# Side-chain swaps in a minibinder against heat shock protein 15

Target, heat shock protein 15: MNANADGVRLDVWLWAARLFKTRSLAKQAIEGGKIEVNDVAPKPARVVHIDDRIRITRGIERMQLRVAAISSSRGPAIQAQALYEETPESREAREKAREMRRLTGAGFDHPPSRPGKHSRRLLREFKEGGR

Starting minibinder: SEDEPSESDWRFLNRNADLFDEFFDLLLEEREDEFERARRRARRRLSRRELRRKRRVFRIELREDEYYEEYEYLFERLFRGL

The predicted pose of the binder on its target:
């Protein structure tokens, strides 16, 4: 059977798009109701199509995007960003929320996923001398 | 940068995605004992060359995640001897 079965799973696509660090985290977000595709709560195995509208909640950030390309491969950030187009409204709202947090002294630059509850500091940069 | 990622680095990540998923999941949840067991399994499965490639790719991913400086210590422990 030579059907159109080449689809990429939503959990894999989210990981390939670097929207989640691991496929397991993407799957957990889908199962936890943090993801909507075309206004419907999806399954992790849902096949992604170009022009799907995806709404994502990652911690305190919300994103709304449109699928621009299909890939199951995770590469550099430039390639991952080419897989989707964030809506202007979503980008503006995220930028406003980040600015408000800085101005109100709630200030932190946290990654979308929590790093854990051990001694907690914001990571600033990964320093590697000579390598 | 002198350590820019190569196409083969990304192929390695994707070919070994299950392994990287496991390590990052355990790292992000700070499950050190399970992380060490996963490291030992990887050392039995992968050649020394593959382990060095894994170290490189893992570091590349940590750099992409600029908010995880605290994982530098765990990174040193994970790849001791490579």
């Amino acid at each position: 059977m030579n059907a159109n079965a080449d689809g990429v799973r939503l959990d894999v696509w989210l990981w390939a798009a670097r929207l989640f660090k691991t496929r397991s985290l993407a799957k957990q977000a889908i199962e936890g109701g943090k993801i909507e595709v075309n206004d419907v709560a999806p399954k992790p195995a849902r096949v992604v199509h170009i022009d799907d509208r995806i709404r994502i909640t990652r911690g305190i950030e919300r994103m709304q995007l449109r699928v621009a390309a299909i890939s199951s491969s995770r590469g550099p950030a430039i390639q991952a960003q080419a897989l989707y187009e964030e809506t202007p409204e979503s980008r503006e709202a995220r930028e406003k929320a980040r600015e408000m947090r800085r101005l109100t002294g709630a200030g932190f630059d946290h990654p979308p996923s929590r790093p854990g509850k051990h001694s907690r500091r914001l990571l600033r940069e990964f320093k590697e001398g000579g390598r | 940068s002198e350590d820019e990622p190569s196409e083969s680095d990304w192929r390695f990540l994707n070919r070994n995605a299950d392994l990287f998923d496991e390590f990052f999941d355990l790292l992000l949840e700070e499950r050190e004992d399970e992380f060490e067991r996963a490291r030992r399994r990887a050392r039995r499965r992968l050649s020394r060359r593959e382990l060095r490639r894994k170290r490189r790719v893992f570091r590349i991913e940590l750099r992409e995640d600029e908010y995880y400086e605290e994982y530098e210590y765990l990174f040193e422990r994970l790849f001791r001897g490579l």

Every structure and every effect on binding described here is a computed prediction, not a measurement.

## 1. Tyr67 to Glu

With the binder's loop residue Tyr67 swapped to Glu, the modelled interface deteriorates. The tyrosine rests against target Pro111, whereas the glutamate forms salt bridges with target Arg58 and Arg98. The binder shifts, and its Glu61 and Glu64 lose their contacts with target Arg18, which may cost more than the new charge pairs return. The starting design remains the reference.

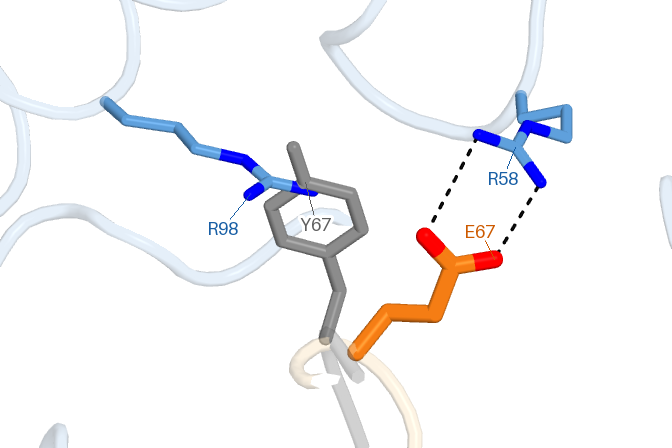
Tyr67 to Glu with target Arg58 and Arg98, the old binder overlaid on the new pose; close-ups show the old side chain gray, the new one orange and target residues blue. Only one of the repeated predictions is pictured each time, with dashes for its possible hydrogen bonds; the text counts only contacts that most of the models share.

## 2. Tyr71 to Phe

This candidate changes Tyr71 to Phe in binder helix 4, and the modelled interface deteriorates. Tyrosine lies against target Pro115 and Leu123; phenylalanine, in a shifted pose, keeps only Leu123. The hydroxyl is the sole chemical difference, so it probably helps seat the ring. Tyr71 stays.

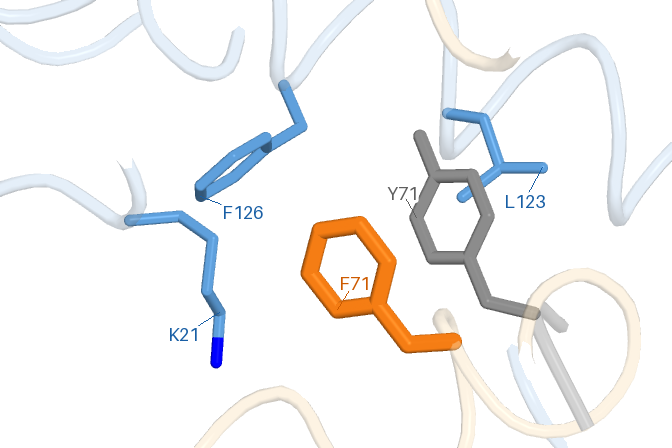
Tyr71 to Phe with target Lys21, Leu123 and Phe126, the old binder overlaid on the new pose.

## 3. Glu61 to Asp, Tyr67 to Asn, Glu69 to Asp

The binder takes Glu61 to Asp, Tyr67 to Asn and Glu69 to Asp together, and the modelled interface improves. In helix 3, Asp61 keeps the salt bridges to target Arg18 and Arg74, while its backbone hydrogen bond moves from target Lys21 to Arg18. Asn67 gives up target Pro111 and hydrogen bonds to target Lys21, which binder Tyr71 also reaches as the pose shifts. Position 69, in helix 4, has no lasting contact either way.

A small neutral amide may suit the loop beside that lysine, but no single swap can take the credit. All three carry forward into the new reference.

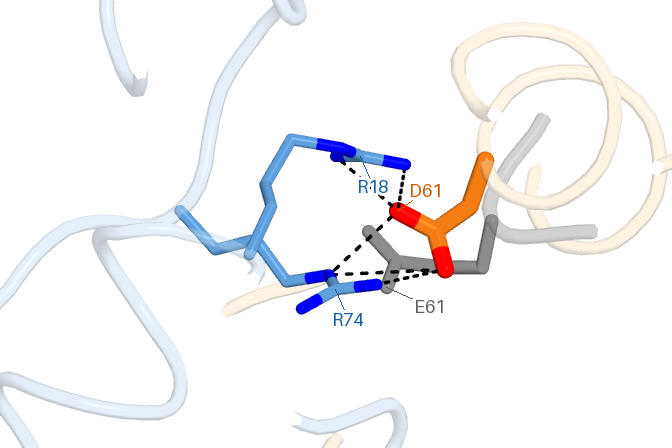
Glu61 to Asp with target Arg18 and Arg74, the old binder overlaid on the new pose.

## 4. Glu64 to Arg

Swapping Glu64 to Arg in binder helix 3 makes the modelled interface deteriorate sharply. The glutamate sits against target Arg18 and Pro76 and hydrogen bonds to the backbone of target Ala77. With arginine, the binder cannot be placed reliably. Repulsion from target Arg18 is a likely cause.

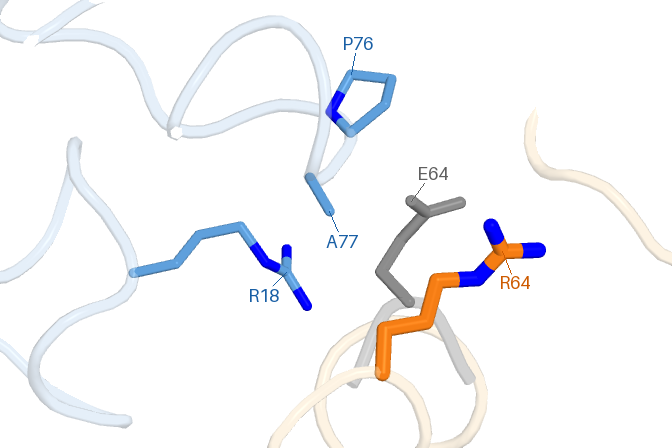
Glu64 to Arg with target Arg18, Pro76 and Ala77.

## 5. Asp61 to Glu

Changing binder Asp61 to Glu restores the starting residue, and the modelled interface improves. The salt bridges to target Arg18 and Arg74 persist, and the backbone hydrogen bond returns to target Lys21. As the pose adjusts, binder Trp10 gains contact with target Arg74, although binder Asp18 loses its bridge to target Arg23 and binder Glu64 draws away from target Arg18 and Pro76.

The extra methylene plausibly lets the carboxylate reach the arginines from a better backbone position. It also suggests that candidate 3 succeeded despite its Asp61. This becomes the reference, with Asn67 and Asp69 retained.

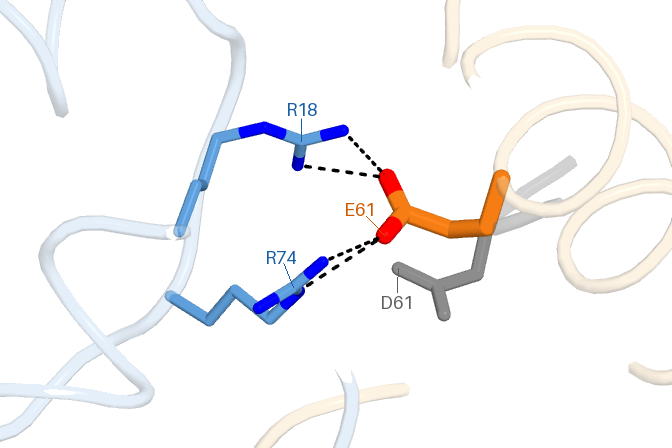
Asp61 to Glu with target Arg18 and Arg74.

## 6. Leu13 to Phe, Glu36 to Asp, Asn67 to Glu

When the binder receives Leu13 to Phe, Glu36 to Asp and Asn67 to Glu, the modelled interface deteriorates. In helix 1, Phe13 meets target Trp15 and Arg74 just as leucine does. Position 36, in helix 2, makes no consistent contact. Asn67 has no steady partner in the current reference, while Glu67 touches target Pro111.

The shifted pose adds salt bridges from binder Asp18 to target Arg23 and from binder Glu61 to target Lys21, but separates binder Phe24 from target Thr22. These contacts do not single out a culprit.

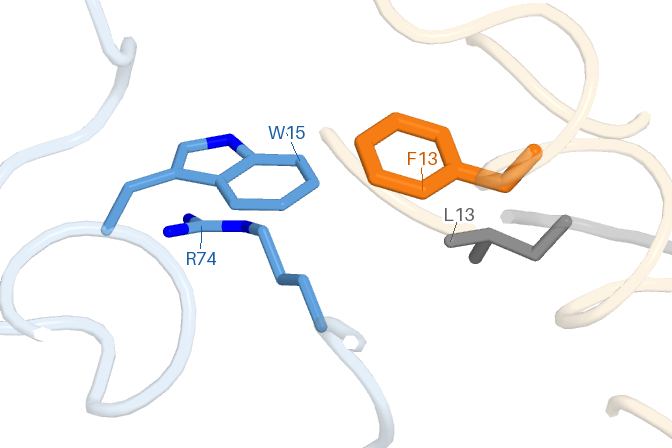
Leu13 to Phe with target Trp15 and Arg74.

## 7. Leu13 to Phe

With binder Leu13 to Phe alone, the modelled interface deteriorates severely. The side chain still lies against target Trp15 and Arg74, and binder Asp18 and Glu61 even gain salt bridges to target Arg23 and Lys21, respectively. The contacts do not explain the result; perhaps a rigid ring fits this spot less well than the smaller leucine.

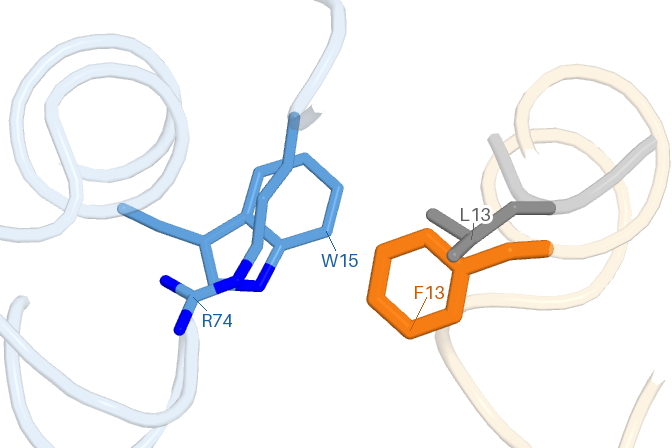
Leu13 to Phe beside target Trp15 and Arg74.

## 8. Asn67 to Glu

Here binder Asn67 to Glu stands alone, and the modelled interface deteriorates markedly. Glu67 gains a salt bridge to target Lys21, but the binder moves. Its Leu28 leaves that lysine, and its Glu61 loses both the backbone hydrogen bond to it and the bridge to target Arg18. The new charge pair seems to compete with a better arrangement.

This swap and Leu13 to Phe each do more harm alone than the whole of candidate 6, so their effects apparently depend on context.

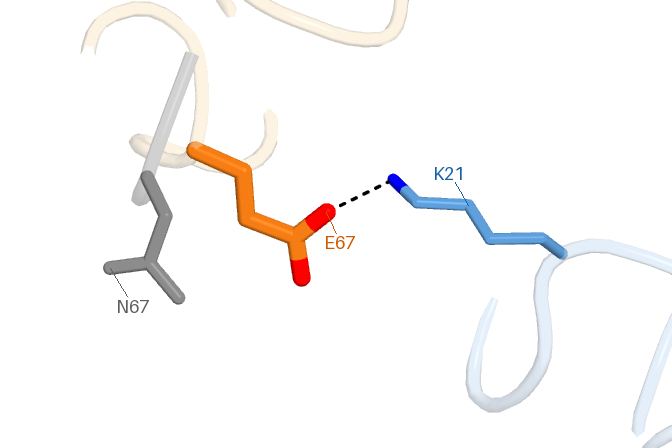
Asn67 to Glu with target Lys21, the old binder overlaid on the new pose.

## 9. Asn67 to Gly

Asn67 to Gly in the binder loop brings a large deterioration of the modelled interface. The asparagine has no persistent target contact to lose, yet the candidate has no dependable pose. Glycine allows many more backbone conformations and may loosen the connection between helices 3 and 4.

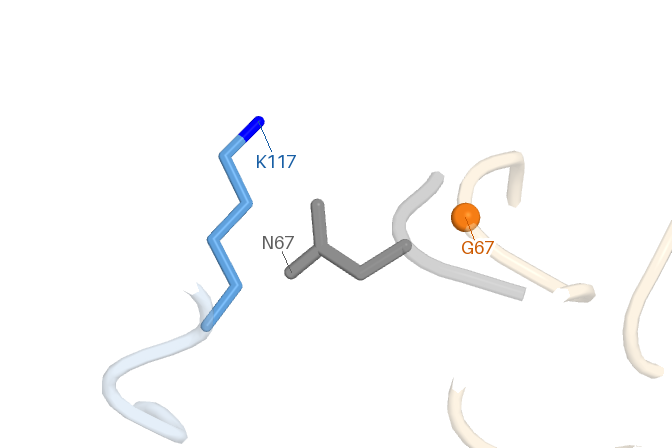
Asn67 to Gly with target Lys117, the candidate overlaid on the reference pose.

## 10. Pro5 to Ile, Leu13 to Phe, Asn67 to Glu

This candidate combines binder Pro5 to Ile, Leu13 to Phe and Asn67 to Glu, and the modelled interface deteriorates greatly. Neither loop position, 5 or 67, holds a steady contact before or after. Phe13 still meets target Trp15 and Arg74, but the binder adopts a different pose. The swaps at 13 and 67 are each damaging alone, so the part played by Ile5 is unclear.

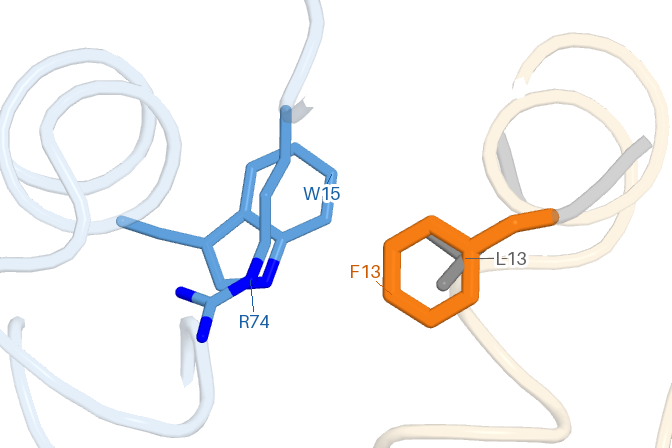
Leu13 to Phe with target Trp15 and Arg74, the old binder overlaid on the new pose.

## 11. Asp21 to Ala

After Asp21 to Ala in binder helix 1, the modelled interface deteriorates steeply. The aspartate lies against target Thr22 and forms a salt bridge with target Arg23. Alanine has no carboxylate to offer, and the binder's placement becomes uncertain, suggesting that this charge pair anchors the helix.

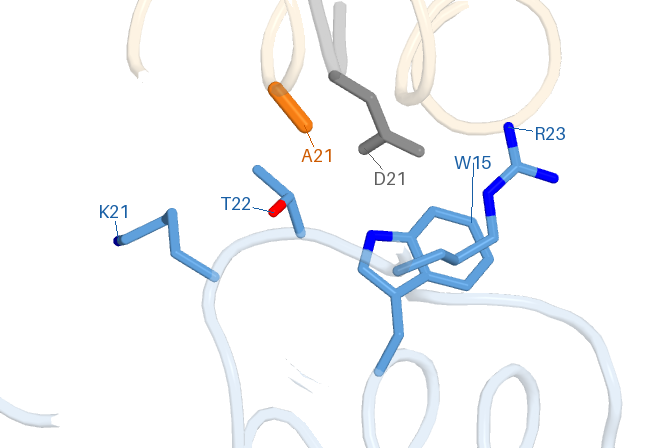
Asp21 to Ala with target Trp15, Lys21, Thr22 and Arg23, the candidate overlaid on the reference pose.

## 12. Glu61 to Met, Glu66 to Asn, Asp69 to Glu

The binder swaps are Glu61 to Met, Glu66 to Asn and Asp69 to Glu, and the modelled interface deteriorates by a wide margin. Methionine only grazes target Arg74, whereas glutamate pairs with target Arg18 and Arg74 and hydrogen bonds through its backbone to target Lys21. Binder Asp65 meets that lysine in the shifted pose, and positions 66 and 69 remain without stable partners. Losing the charge at 61 is the likeliest cause, though it is not tested alone.

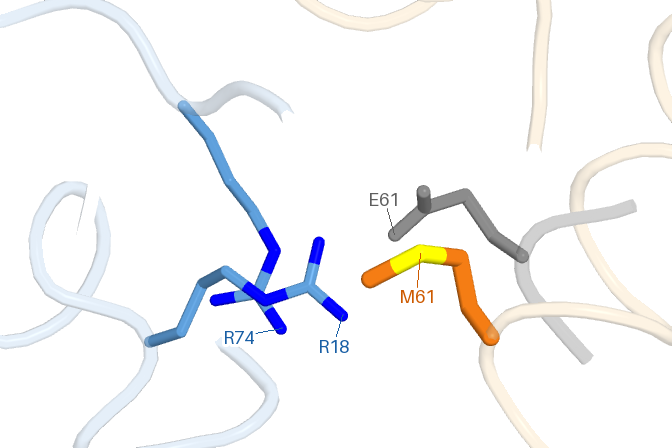
Glu61 to Met with target Arg18 and Arg74.

## 13. Glu70 to Asp

Shortening Glu70 to Asp in binder helix 4 causes the modelled interface to deteriorate strongly. Glutamate rests against target Lys117; aspartate has the same charge but apparently too little reach. The pose shifts, and helix 1 gains polar contacts with target Arg23 and Ser24 while binder Asp25 and Leu28 lose their packing against target Thr22 and Lys21, respectively.

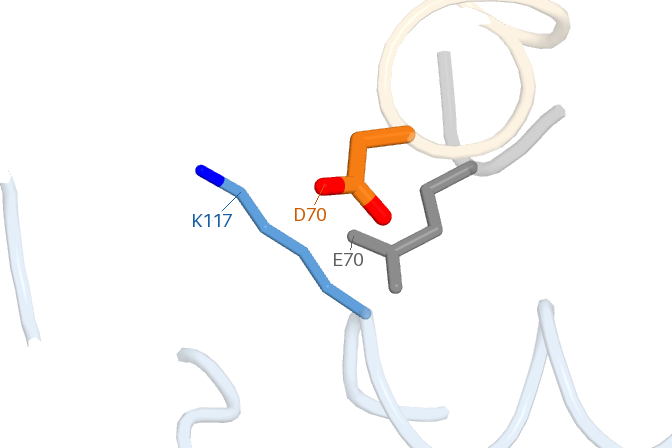
Glu70 to Asp with target Lys117, the old binder overlaid on the new pose.

## 14. Asp21 to Glu, Glu30 to Gln, Glu32 to Gln

With binder Asp21 to Glu, Glu30 to Gln and Glu32 to Gln, the modelled interface deteriorates heavily. In the reference, Asp21 pairs with target Arg23, loop residue Glu30 pairs with target Arg120, and Glu32 in helix 2 brushes target Lys127. No trustworthy pose emerges for the candidate. The longer acid may fit poorly, or the neutral amides may attract this basic surface less; the effects cannot be separated.

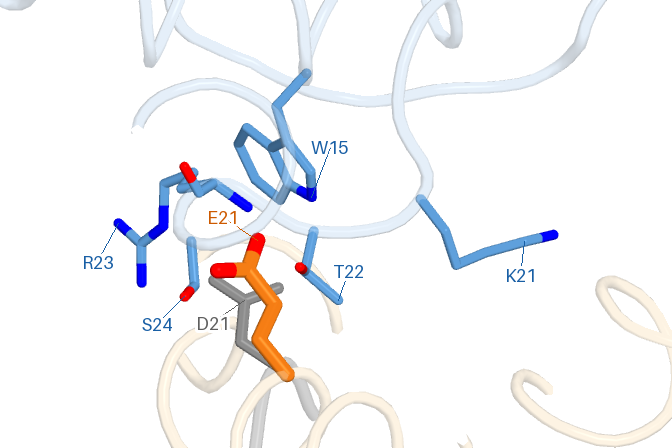
Asp21 to Glu with target Trp15 and Lys21 through Ser24, the candidate overlaid on the reference pose.

## 15. Asn67 to Tyr

Binder Asn67 to Tyr restores the starting residue, and the modelled interface deteriorates sharply. The tyrosine finds no steady partner, not even its original one, target Pro111. As the binder shifts, its Asp18 regains target Arg23, but its Phe24 and Leu28 come off target Lys21 and its Asp25 loses packing against target Thr22. Asn67 therefore seems to matter indirectly, through how the binder sits.

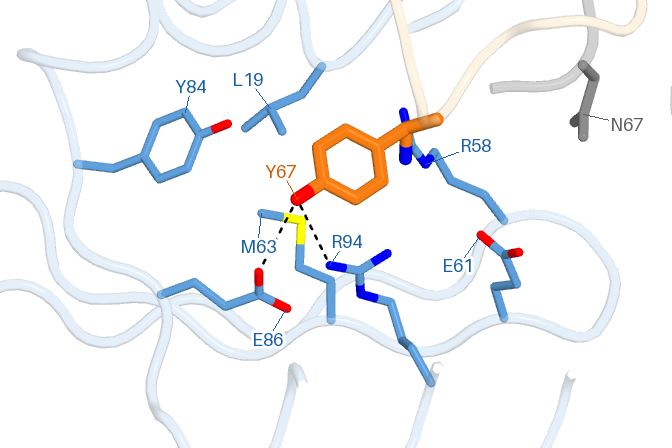
Asn67 to Tyr with target residues including Leu19, Arg58 and Tyr84, the old binder overlaid on the new pose.

## 16. Glu64 to Arg

Binder Glu64 to Arg is now tried with Glu at position 61, and the modelled interface again deteriorates severely. Glu64 only skims target Arg18 in this reference, yet arginine leaves the binder without a reliable placement. That points to unfavorable charge more than lost packing.

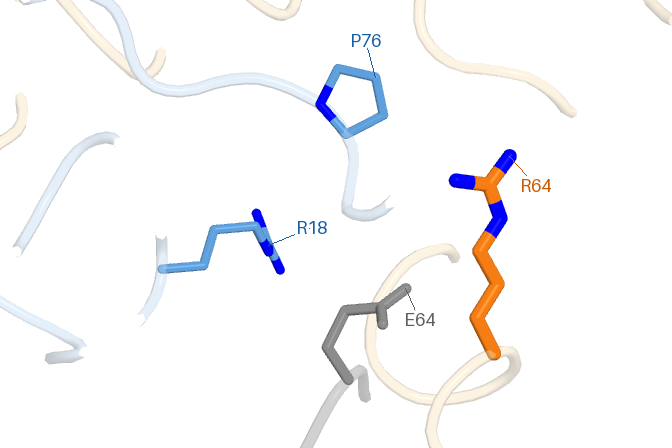
Glu64 to Arg with target Arg18 and Pro76, the candidate overlaid on the reference pose.

## The resulting design

The best design is candidate 5: SEDEPSESDWRFLNRNADLFDEFFDLLLEEREDEFERARRRARRRLSRRELRRKRRVFRIELREDENYDEYEYLFERLFRGL

It differs from the start only by Tyr67 to Asn and Glu69 to Asp. Its modelled interface is greatly improved and confidently predicted, although neither changed residue keeps a steady target contact.

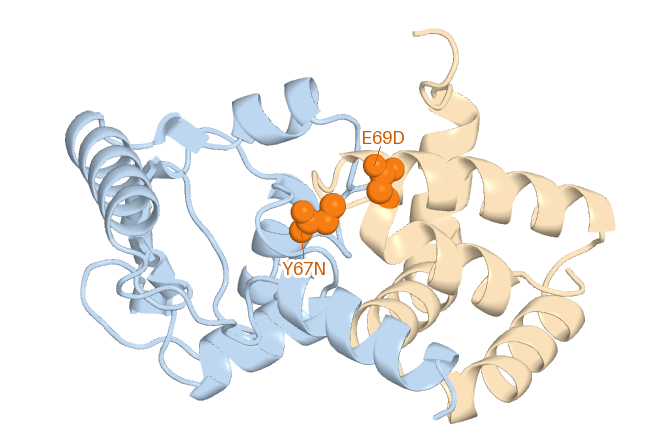
The final complex, with the target pale blue, the binder pale orange and side chains that differ from the start as orange spheres.

## What this target wants from a binder

The predictions favor well-placed acids facing the target's arginines and lysines. On the binder, that means Asp21 for target Arg23, Glu61 in preference to Asp for target Arg18 and Arg74, and the full length of Glu70 for target Lys117. Binder Glu30 pairs with target Arg120, though it is never tested alone.

Binder helix 1 supplies much of the modelled packing. Its Trp10 covers target Arg74 through Pro76, its Leu13 and Ala17 meet target Trp15, and its Phe24 and Leu28 lie against target Lys21. Binder Asn14 and Asp25 add hydrogen bonds to the target's Arg74 backbone and Thr22, respectively. Of these binder positions only 13 is varied, and leucine is preferred to phenylalanine. Elsewhere on the binder, the predictions favor Tyr over Phe at 71, and Asn over Glu, Gly or Tyr at 67.

They disfavor arginine at binder position 64, removal of the anchoring acids, and changes that pull helix 1 off target Lys21 and Thr22. An extra salt bridge is a poor guide by itself, since several candidates gain one while the modelled interface deteriorates.